# A minibinder against a thioredoxin-like protein

The binder covers a surface of helices and loops on a thioredoxin-like protein from Pseudomonadota, where exposed aromatic side chains lie among charged ones. The binder is a helical chain of 69 residues.

Target sequence: MHRKLLPALVMAATAFSPALATAAELLMLEQPGCAWCARFNAEIAPAWPKTDEGRRAPLRRVDITMPWPEDLVDVRKERFTPTFVLMEDGKEVGRLIGYVGDEFFWFRIGELLSKLPADDS

Starting binder: GVEELEELYRMLKAGIDREEVIRRFGRYLAEKGPPGGDARVMAEFAARMPRERLLQALKSQIRIAEEAR

Structure prediction before any mutation:
Amino acid sequence: MHRKLLPALVMAATAFSPALATAAELLMLEQPGCAWCARFNAEIAPAWPKTDEGRRAPLRRVDITMPWPEDLVDVRKERFTPTFVLMEDGKEVGRLIGYVGDEFFWFRIGELLSKLPADDS
Amino acid sequence: GVEELEELYRMLKAGIDREEVIRRFGRYLAEKGPPGGDARVMAEFAARMPRERLLQALKSQIRIAEEAR
């Protein structure tokens, strides 16, 4: 007498851990015709991905004149541009309203980034 | 303008009236920067900057103001 043995199929957990690195990003709230946005784009943006700061928190542009992204529903809108919002794991850590030149930006962004968990060895 | 920023630079470099420099610089940034600037907020940021960083920020603003002339 043959009995068919059905192996128990263990459902693989679909929880694929996306990269274990902290998912930080720097939102740039922007709009067409913003002169200080254009200055940031000339003075900071080309270098941003090449810096430790920029690798830690890649730049994401958000045009405030367009529909607000659904993944940012908990992020308070801002009409003043440029506004920079440091995000970590989908949550706002802090923000900078305005860009008034490179030295002030680097000082302020360094302060915001220091609020992230240390990534030392 | 440029003349005011140059005066603030000289004062800060000479080590005199740092609080006055910070207050005037914060007002300048709020007035000449993007809409939504707040002079008190800008002054608070400037107050936390080390003196050398603040001197460089003033020099950067002088260059920006010269470009706008």
């Amino acid at each position: 007498m043959h009995r068919k043995l059905l192996p128990a199929l263990v459902m693989a957990a679909t929880a694929f851990s996306p990269a274990l690195a902290t998912a930080a990003e720097l939102l740039m709230l922007e709009q067409p015709g913003c002169a200080w946005c254009a200055r940031f784009n000339a003075e900071i943006a080309p270098a941003w991905p090449k810096t430790d700061e920029g690798r830690r928190a890649p730049l994401r542009r958000v045009d405030i004149t367009m529909p607000w992204p659904e993944d940012l529903v908990d992020v308070r809108k801002e009409r003043f541009t440029p506004t920079f919002v440091l995000m970590e794991d989908g949550k706002e850590v802090g923000r900078l309203i305005g860009y008034v030149g490179d030295e002030f930006f680097w000082f302020r962004i360094g302060e915001l980034l220091s609020k992230l968990p240390a990534d030392d060895s | 303008g440029v003349e005011e920023l140059e005066e603030l630079y000289r004062m800060l470099k000479a080590g005199i009236d740092r609080e006055e420099v910070i207050r005037r610089f914060g007002r300048y940034l709020a007035e000449k920067g993007p809409p939504g600037g707040d002079a008190r907020v800008m002054a608070e940021f400037a107050a936390r900057m080390p003196r050398e960083r603040l001197l460089q920020a003033l020099k950067s603003q002088i260059r920006i103001a010269e470009e706008a002339r």

All structures and effects on binding here are computed, not measured. Each mutant carries one or more swaps in the binder and is compared with the parent, the best design up to that point.

## Helix 3 and the loop before it

What consequence does Arg48 to Ser have for binding?

Result: Predicted binding becomes far weaker. In the parent, Arg48 on helix 3 lies against target Phe107 and forms a salt bridge with target Glu111. Serine is probably too short to cover this patch, but the mutant has no reliable modelled placement to confirm that. The parent stays.

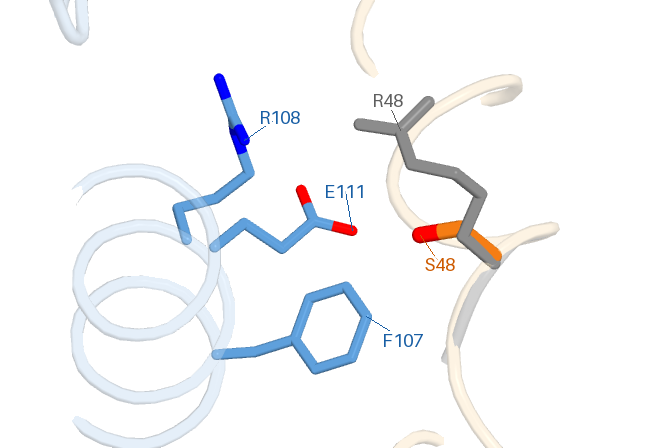
Arg48 to Ser, laid onto the parent's pose, with the old side chain gray, the new one orange and target Phe107, Arg108 and Glu111 blue. The close-ups each come from a single predicted structure, whose polar contacts are dashed; the text goes by what most predictions agree on, which may be fewer bonds.

Does Pro34 to Met leave the target bound more firmly than the parent does?

Result: No, less firmly, by prediction. This loop proline rests on target Trp36 and Gly98. The mutant's position is uncertain, so its contacts are unknown; a flexible methionine may lose the loop shape that proline's ring enforces. Pro34 is retained.

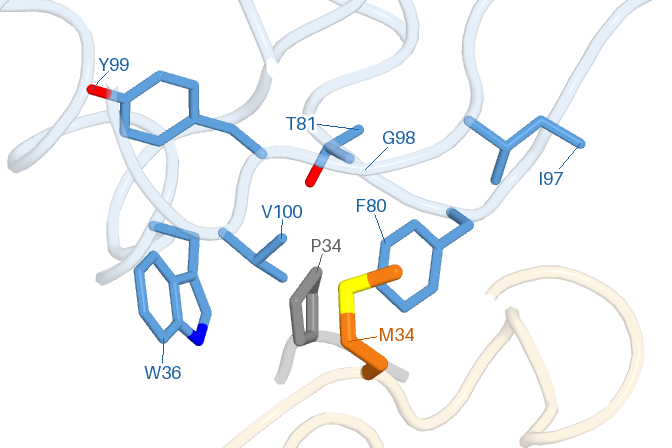
Pro34 to Met near target Trp36, Phe80, Gly98 and Tyr99.

Is complex formation favored or disfavored by Pro34 to Met together with Pro35 to Ile?

Result: Strongly disfavored in the prediction. The pair also replaces the proline that meets target Phe80, and again no dependable pose emerges. It fares worse than Met34 alone, suggesting that Ile35 adds a cost, at least once Pro34 is gone. Neither swap is kept.

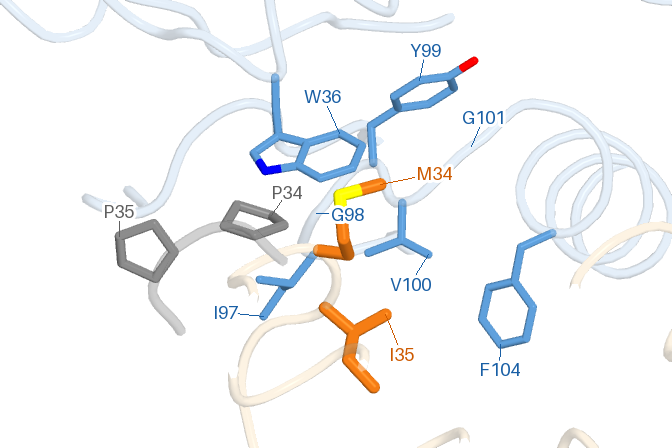
Pro34 to Met and Pro35 to Ile, laid onto the parent's pose, near target Trp36, Gly98 and Val100.

## Around target Glu103 and Phe104

What's the binding verdict on Gln56 to Arg?

Result: Favorable, with far stronger predicted binding. Gln56 on helix 4 leans on target Glu103. Arginine keeps that contact and adds a salt bridge to the same glutamate, so charge pairing probably explains the gain. This mutant becomes the parent.

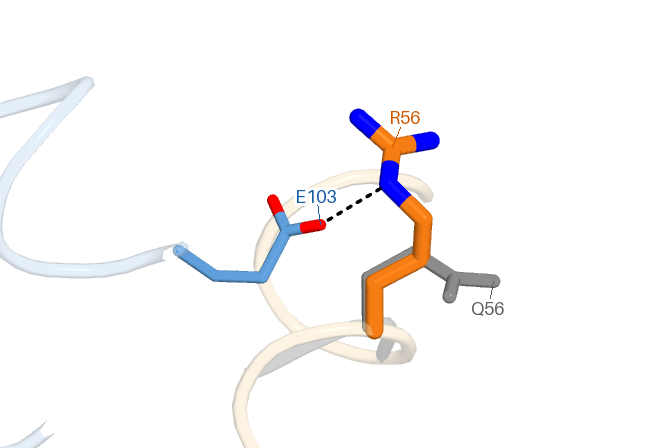
Gln56 to Arg beside target Glu103.

Should I prioritize Phe25 to Leu when choosing which binders to make?

Result: Yes; predicted binding rises. Phe25 on helix 2 has no consistent target contact, whereas leucine reaches target Phe104. The smaller, branched side chain may fit better beside that ring, even though binder Phe45 loses touch with target Phe107. Leu25 is carried forward.

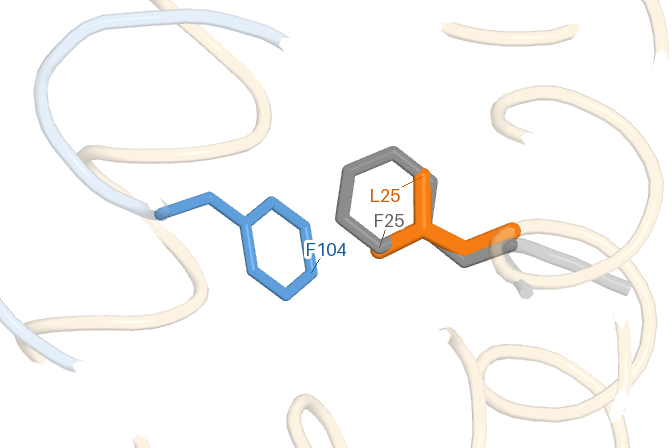
Phe25 to Leu beside target Phe104.

Is binding preserved in the Leu29 to Tyr mutant?

Result: No, it is predicted to fall sharply. Both side chains reach from helix 2 to target Val100 and Phe104, but other contacts shift. Binder Met42 moves from target Val100 to Phe104, binder Pro34 picks up Val100, and binder Ile64 leaves target Trp36. Tyrosine's larger, hydroxyl-tipped ring may crowd this nonpolar site. Leu29 stays.

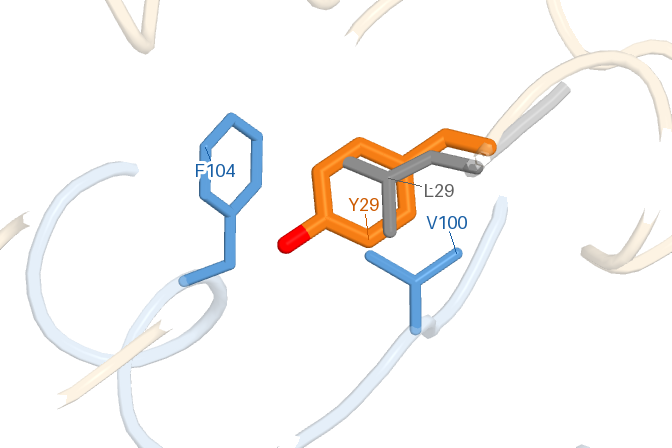
Leu29 to Tyr with target Val100 and Phe104.

What happens to binding with Gly37 to Val and Phe45 to Val together?

Result: Predicted binding becomes stronger. In the loop, Val37 meets target Val100, where glycine makes no lasting contact. On helix 3, Val45 keeps target Phe104 and Arg108 and adds Phe107, while binder Met42 shifts from target Val100 to Phe104. Better nonpolar packing is plausible, but neither swap can be credited alone. Both enter the parent.

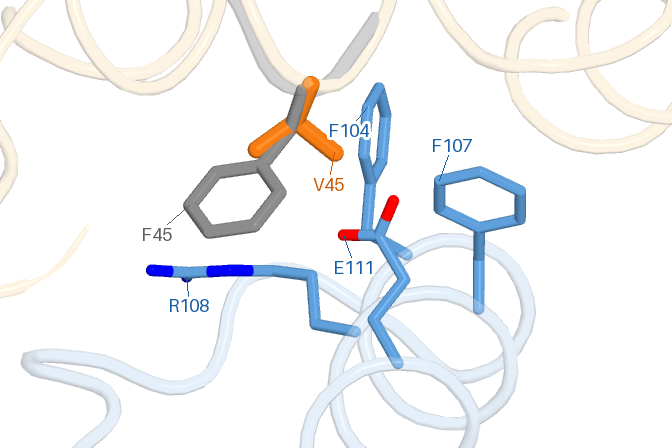
Phe45 to Val with target Phe104, Phe107, Arg108 and Glu111.

## Along the target's loops and Arg108

I'm curious: is the target held more firmly after Val41 to Gln?

Result: No, about as firmly, in the model. Either side chain on helix 3 only grazes target Arg108, so glutamine's amide appears to find no useful partner. The parent is unchanged.

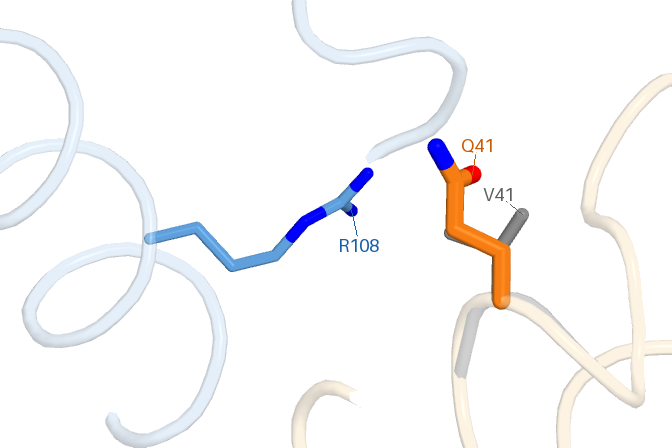
Val41 to Gln near target Arg108.

Does Ser60 to Thr favor or disfavor the complex?

Result: Neither; predicted formation is essentially unaffected. Both residues hydrogen-bond from helix 4 to target Asp102, as their shared hydroxyl would suggest. A salt bridge also appears between binder Arg53 and target Glu103, without evident benefit. Ser60 stays.

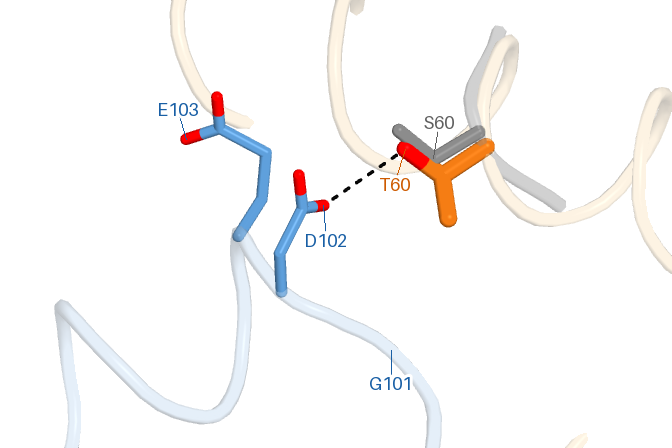
Ser60 to Thr with target Gly101, Asp102 and Glu103.

What's the verdict on Pro35 to Val?

Result: Indifferent, with no real change in computed binding. Valine sits against target Phe80 as proline does, suggesting that this loop position can do without a ring while Pro34 is present. The swap is not adopted.

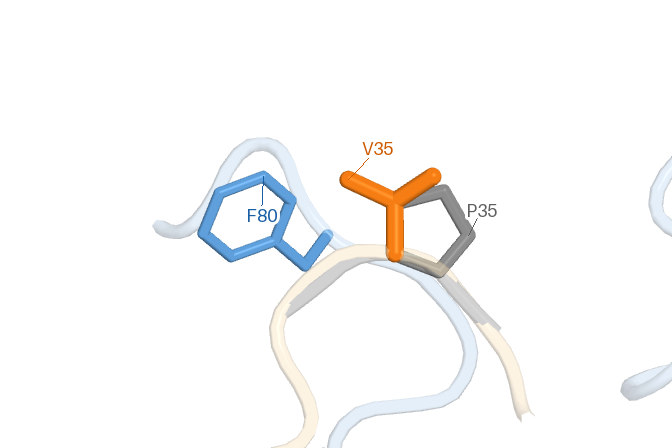
Pro35 to Val beside target Phe80.

Does Gln61 to Ile deserve priority among the binders to make?

Result: Not particularly; expected binding is about the same. This helix 4 position trades a hydrogen bond to the backbone of target Val100 for nonpolar contact with target Phe104. Binder Pro34 replaces Val37 against that valine, and binder Arg53 pairs with target Glu103. The gains and losses may cancel, and Gln61 remains.

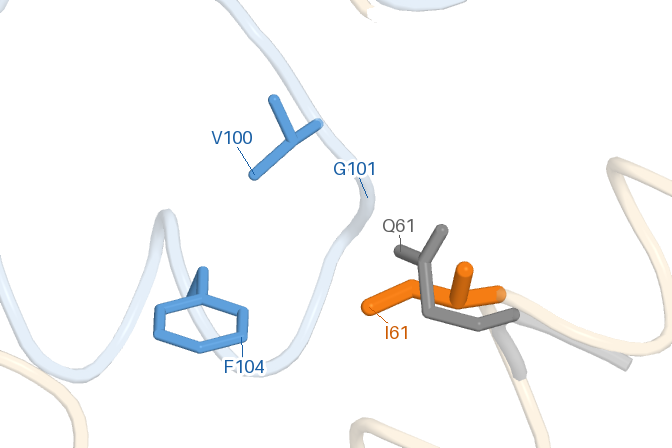
Gln61 to Ile with target Val100, Gly101 and Phe104.

Does the Arg51 to Lys mutant preserve binding?

Result: Yes, predicted binding is essentially preserved. Neither residue on helix 4 steadily engages the target, and the positive charge is conserved. The parent stands.

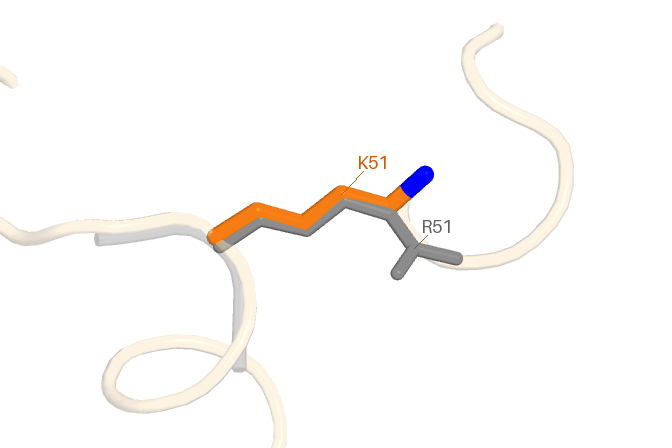
Arg51 to Lys, with no target residue near enough to draw.

What effect does Pro35 to Thr have on binding?

Result: Practically none is predicted. Threonine also rests on target Phe80. It resembles valine in shape, and this loop contact apparently tolerates its hydroxyl. Pro35 stays.

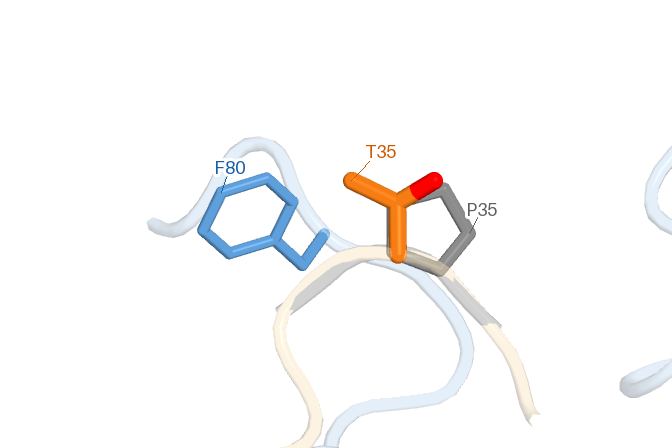
Pro35 to Thr beside target Phe80.

Would Met42 to Glu give a firmer hold on the target than the parent has?

Result: No, the modelled hold is about as firm. Met42 on helix 3 touches target Phe104 and Arg108, while glutamate instead forms a salt bridge with that arginine. Elsewhere, binder Ile64 loses target Trp36, and binder Glu67 approaches the like-charged target Glu43. These costs may offset the new bridge. Met42 is retained.

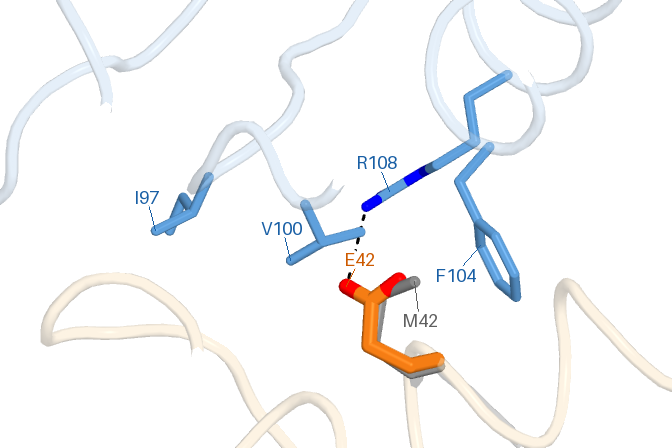
Met42 to Glu with target Val100, Phe104 and Arg108.

## Helix 4, the binder's tail and target Phe107

Is complex formation favored or disfavored by Ala57 to Lys?

Result: It is predicted to be heavily disfavored. Ala57 on helix 4 tucks against target Glu103 and Phe104. The mutant cannot be placed with confidence, but a long side chain probably lacks room here, even with an opposite charge nearby. Alanine stays.

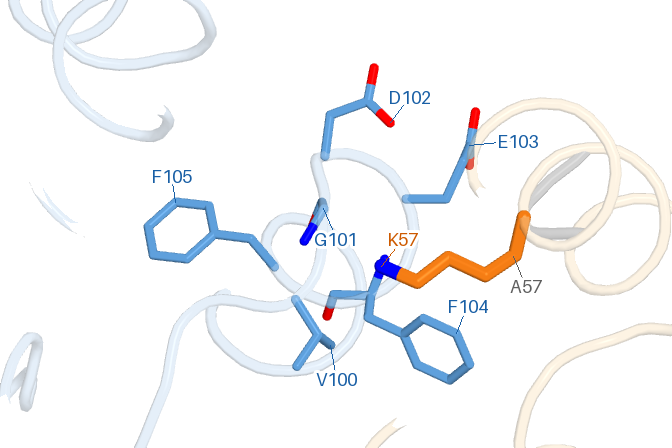
Ala57 to Lys, laid onto the parent's pose, near target Asp102, Glu103 and Phe104.

What's the binding verdict on Gly36 to Val combined with Ala57 to Tyr?

Result: Unfavorable, with much weaker predicted binding. Binder Val36 settles on target Phe80 and Ile97, which the loop glycine only brushes. Tyr57 keeps alanine's partners, adds target Gly101 and hydrogen-bonds to the backbone of target Val100. Binder Met49 and Arg53 also gain contact with target Glu103.

However, binder Gln61 loses its own bond to that backbone, and binder Pro34 leaves target Gly98 and Tyr99. Bulk at position 57 may displace these contacts, which would agree with the lysine mutant, but the two swaps are not separated here. Neither is kept.

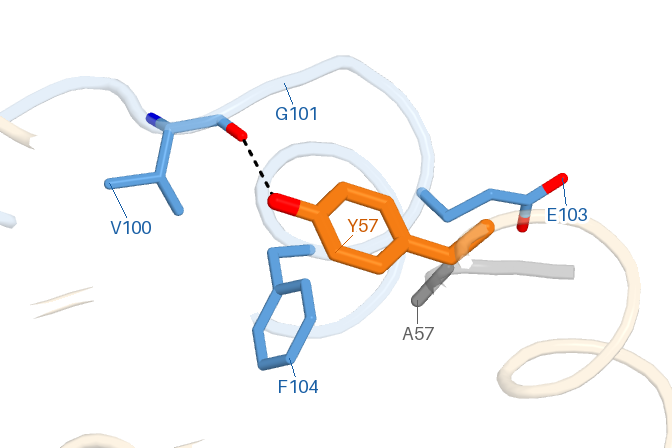
Ala57 to Tyr with target Val100, Gly101, Glu103 and Phe104.

Should I put Arg69 to Gln ahead of the parent for production?

Result: There is no particular reason to; computed binding is much the same. The binder's terminal residue has no persistent target contact in either form, so its charge seems unimportant. Arg69 remains.

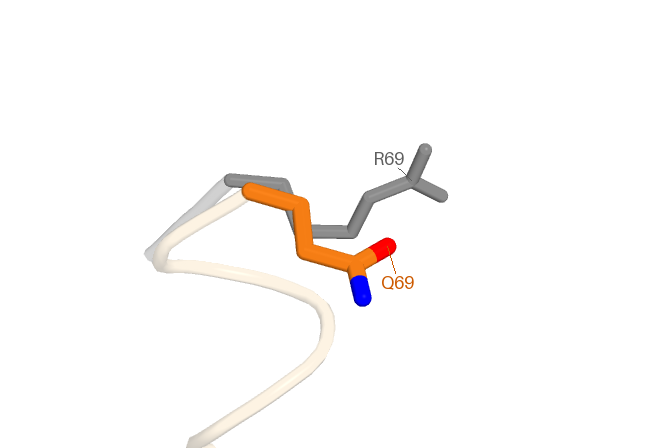
Arg69 to Gln, with no target residue close enough to show.

Is binding maintained with Arg53 to Pro?

Result: Yes, essentially, in the prediction. Arg53 lies against target Phe107, whereas proline only skims target Glu103. The lost contact appears dispensable, and proline may be tolerated because it sits early in helix 4, where it disrupts less backbone hydrogen bonding. The parent is kept.

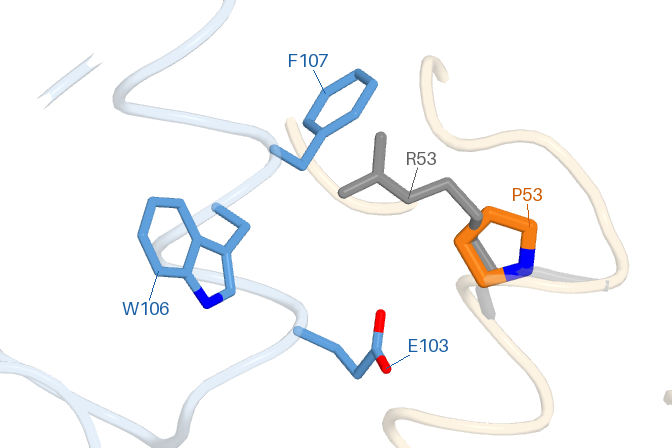
Arg53 to Pro with target Glu103, Trp106 and Phe107.

What consequence does Arg48 to Phe have for binding?

Result: None of note is predicted. Phenylalanine on helix 3 gives up the salt bridge to target Glu111 but still covers target Phe107. Set beside the large loss with serine, this suggests that packing matters more than charge here. Arg48 stays.

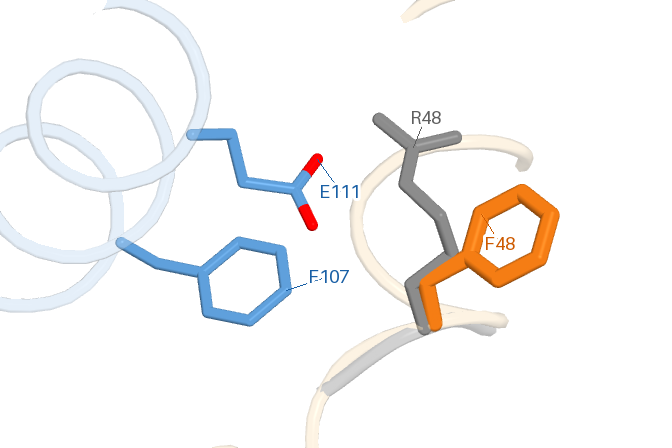
Arg48 to Phe with target Phe107 and Glu111.

## The whole interface

The best design combines Phe25 to Leu, Gly37 to Val, Phe45 to Val and Gln56 to Arg. Its interface is modelled with confidence, and its predicted binding is far stronger than that of the starting binder.

Final binder: GVEELEELYRMLKAGIDREEVIRRLGRYLAEKGPPGVDARVMAEVAARMPRERLLRALKSQIRIAEEAR

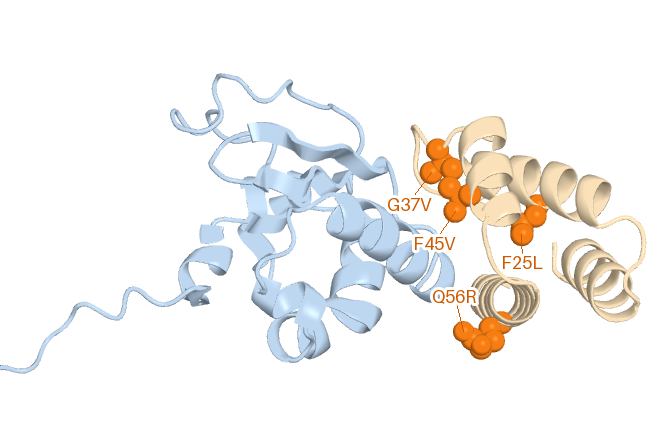
The final complex, with the target pale blue, the binder pale orange and side chains that differ from the start as orange spheres.

The predictions favor closely fitted nonpolar side chains over target Val100, Phe104 and Phe107. On the binder, that means leucines at 25 and 29, valines at 37 and 45 (tested only as a pair), and a residue at 48 large enough to reach target Phe107, such as arginine or phenylalanine. They also favor Arg56 opposite target Glu103, the clearest single gain, a small Ala57 next to it, and Pro34 against target Trp36 and Gly98.

Binder positions 41, 42, 51, 53, 60, 61 and 69 tolerate the swaps tried without predicted gain, and position 35 accepts valine or threonine. The changes to avoid are tyrosine at 29, serine at 48, bulk at 57 and methionine at 34, especially with isoleucine at 35. A new salt bridge or extra contact should always be weighed against the contacts it displaces.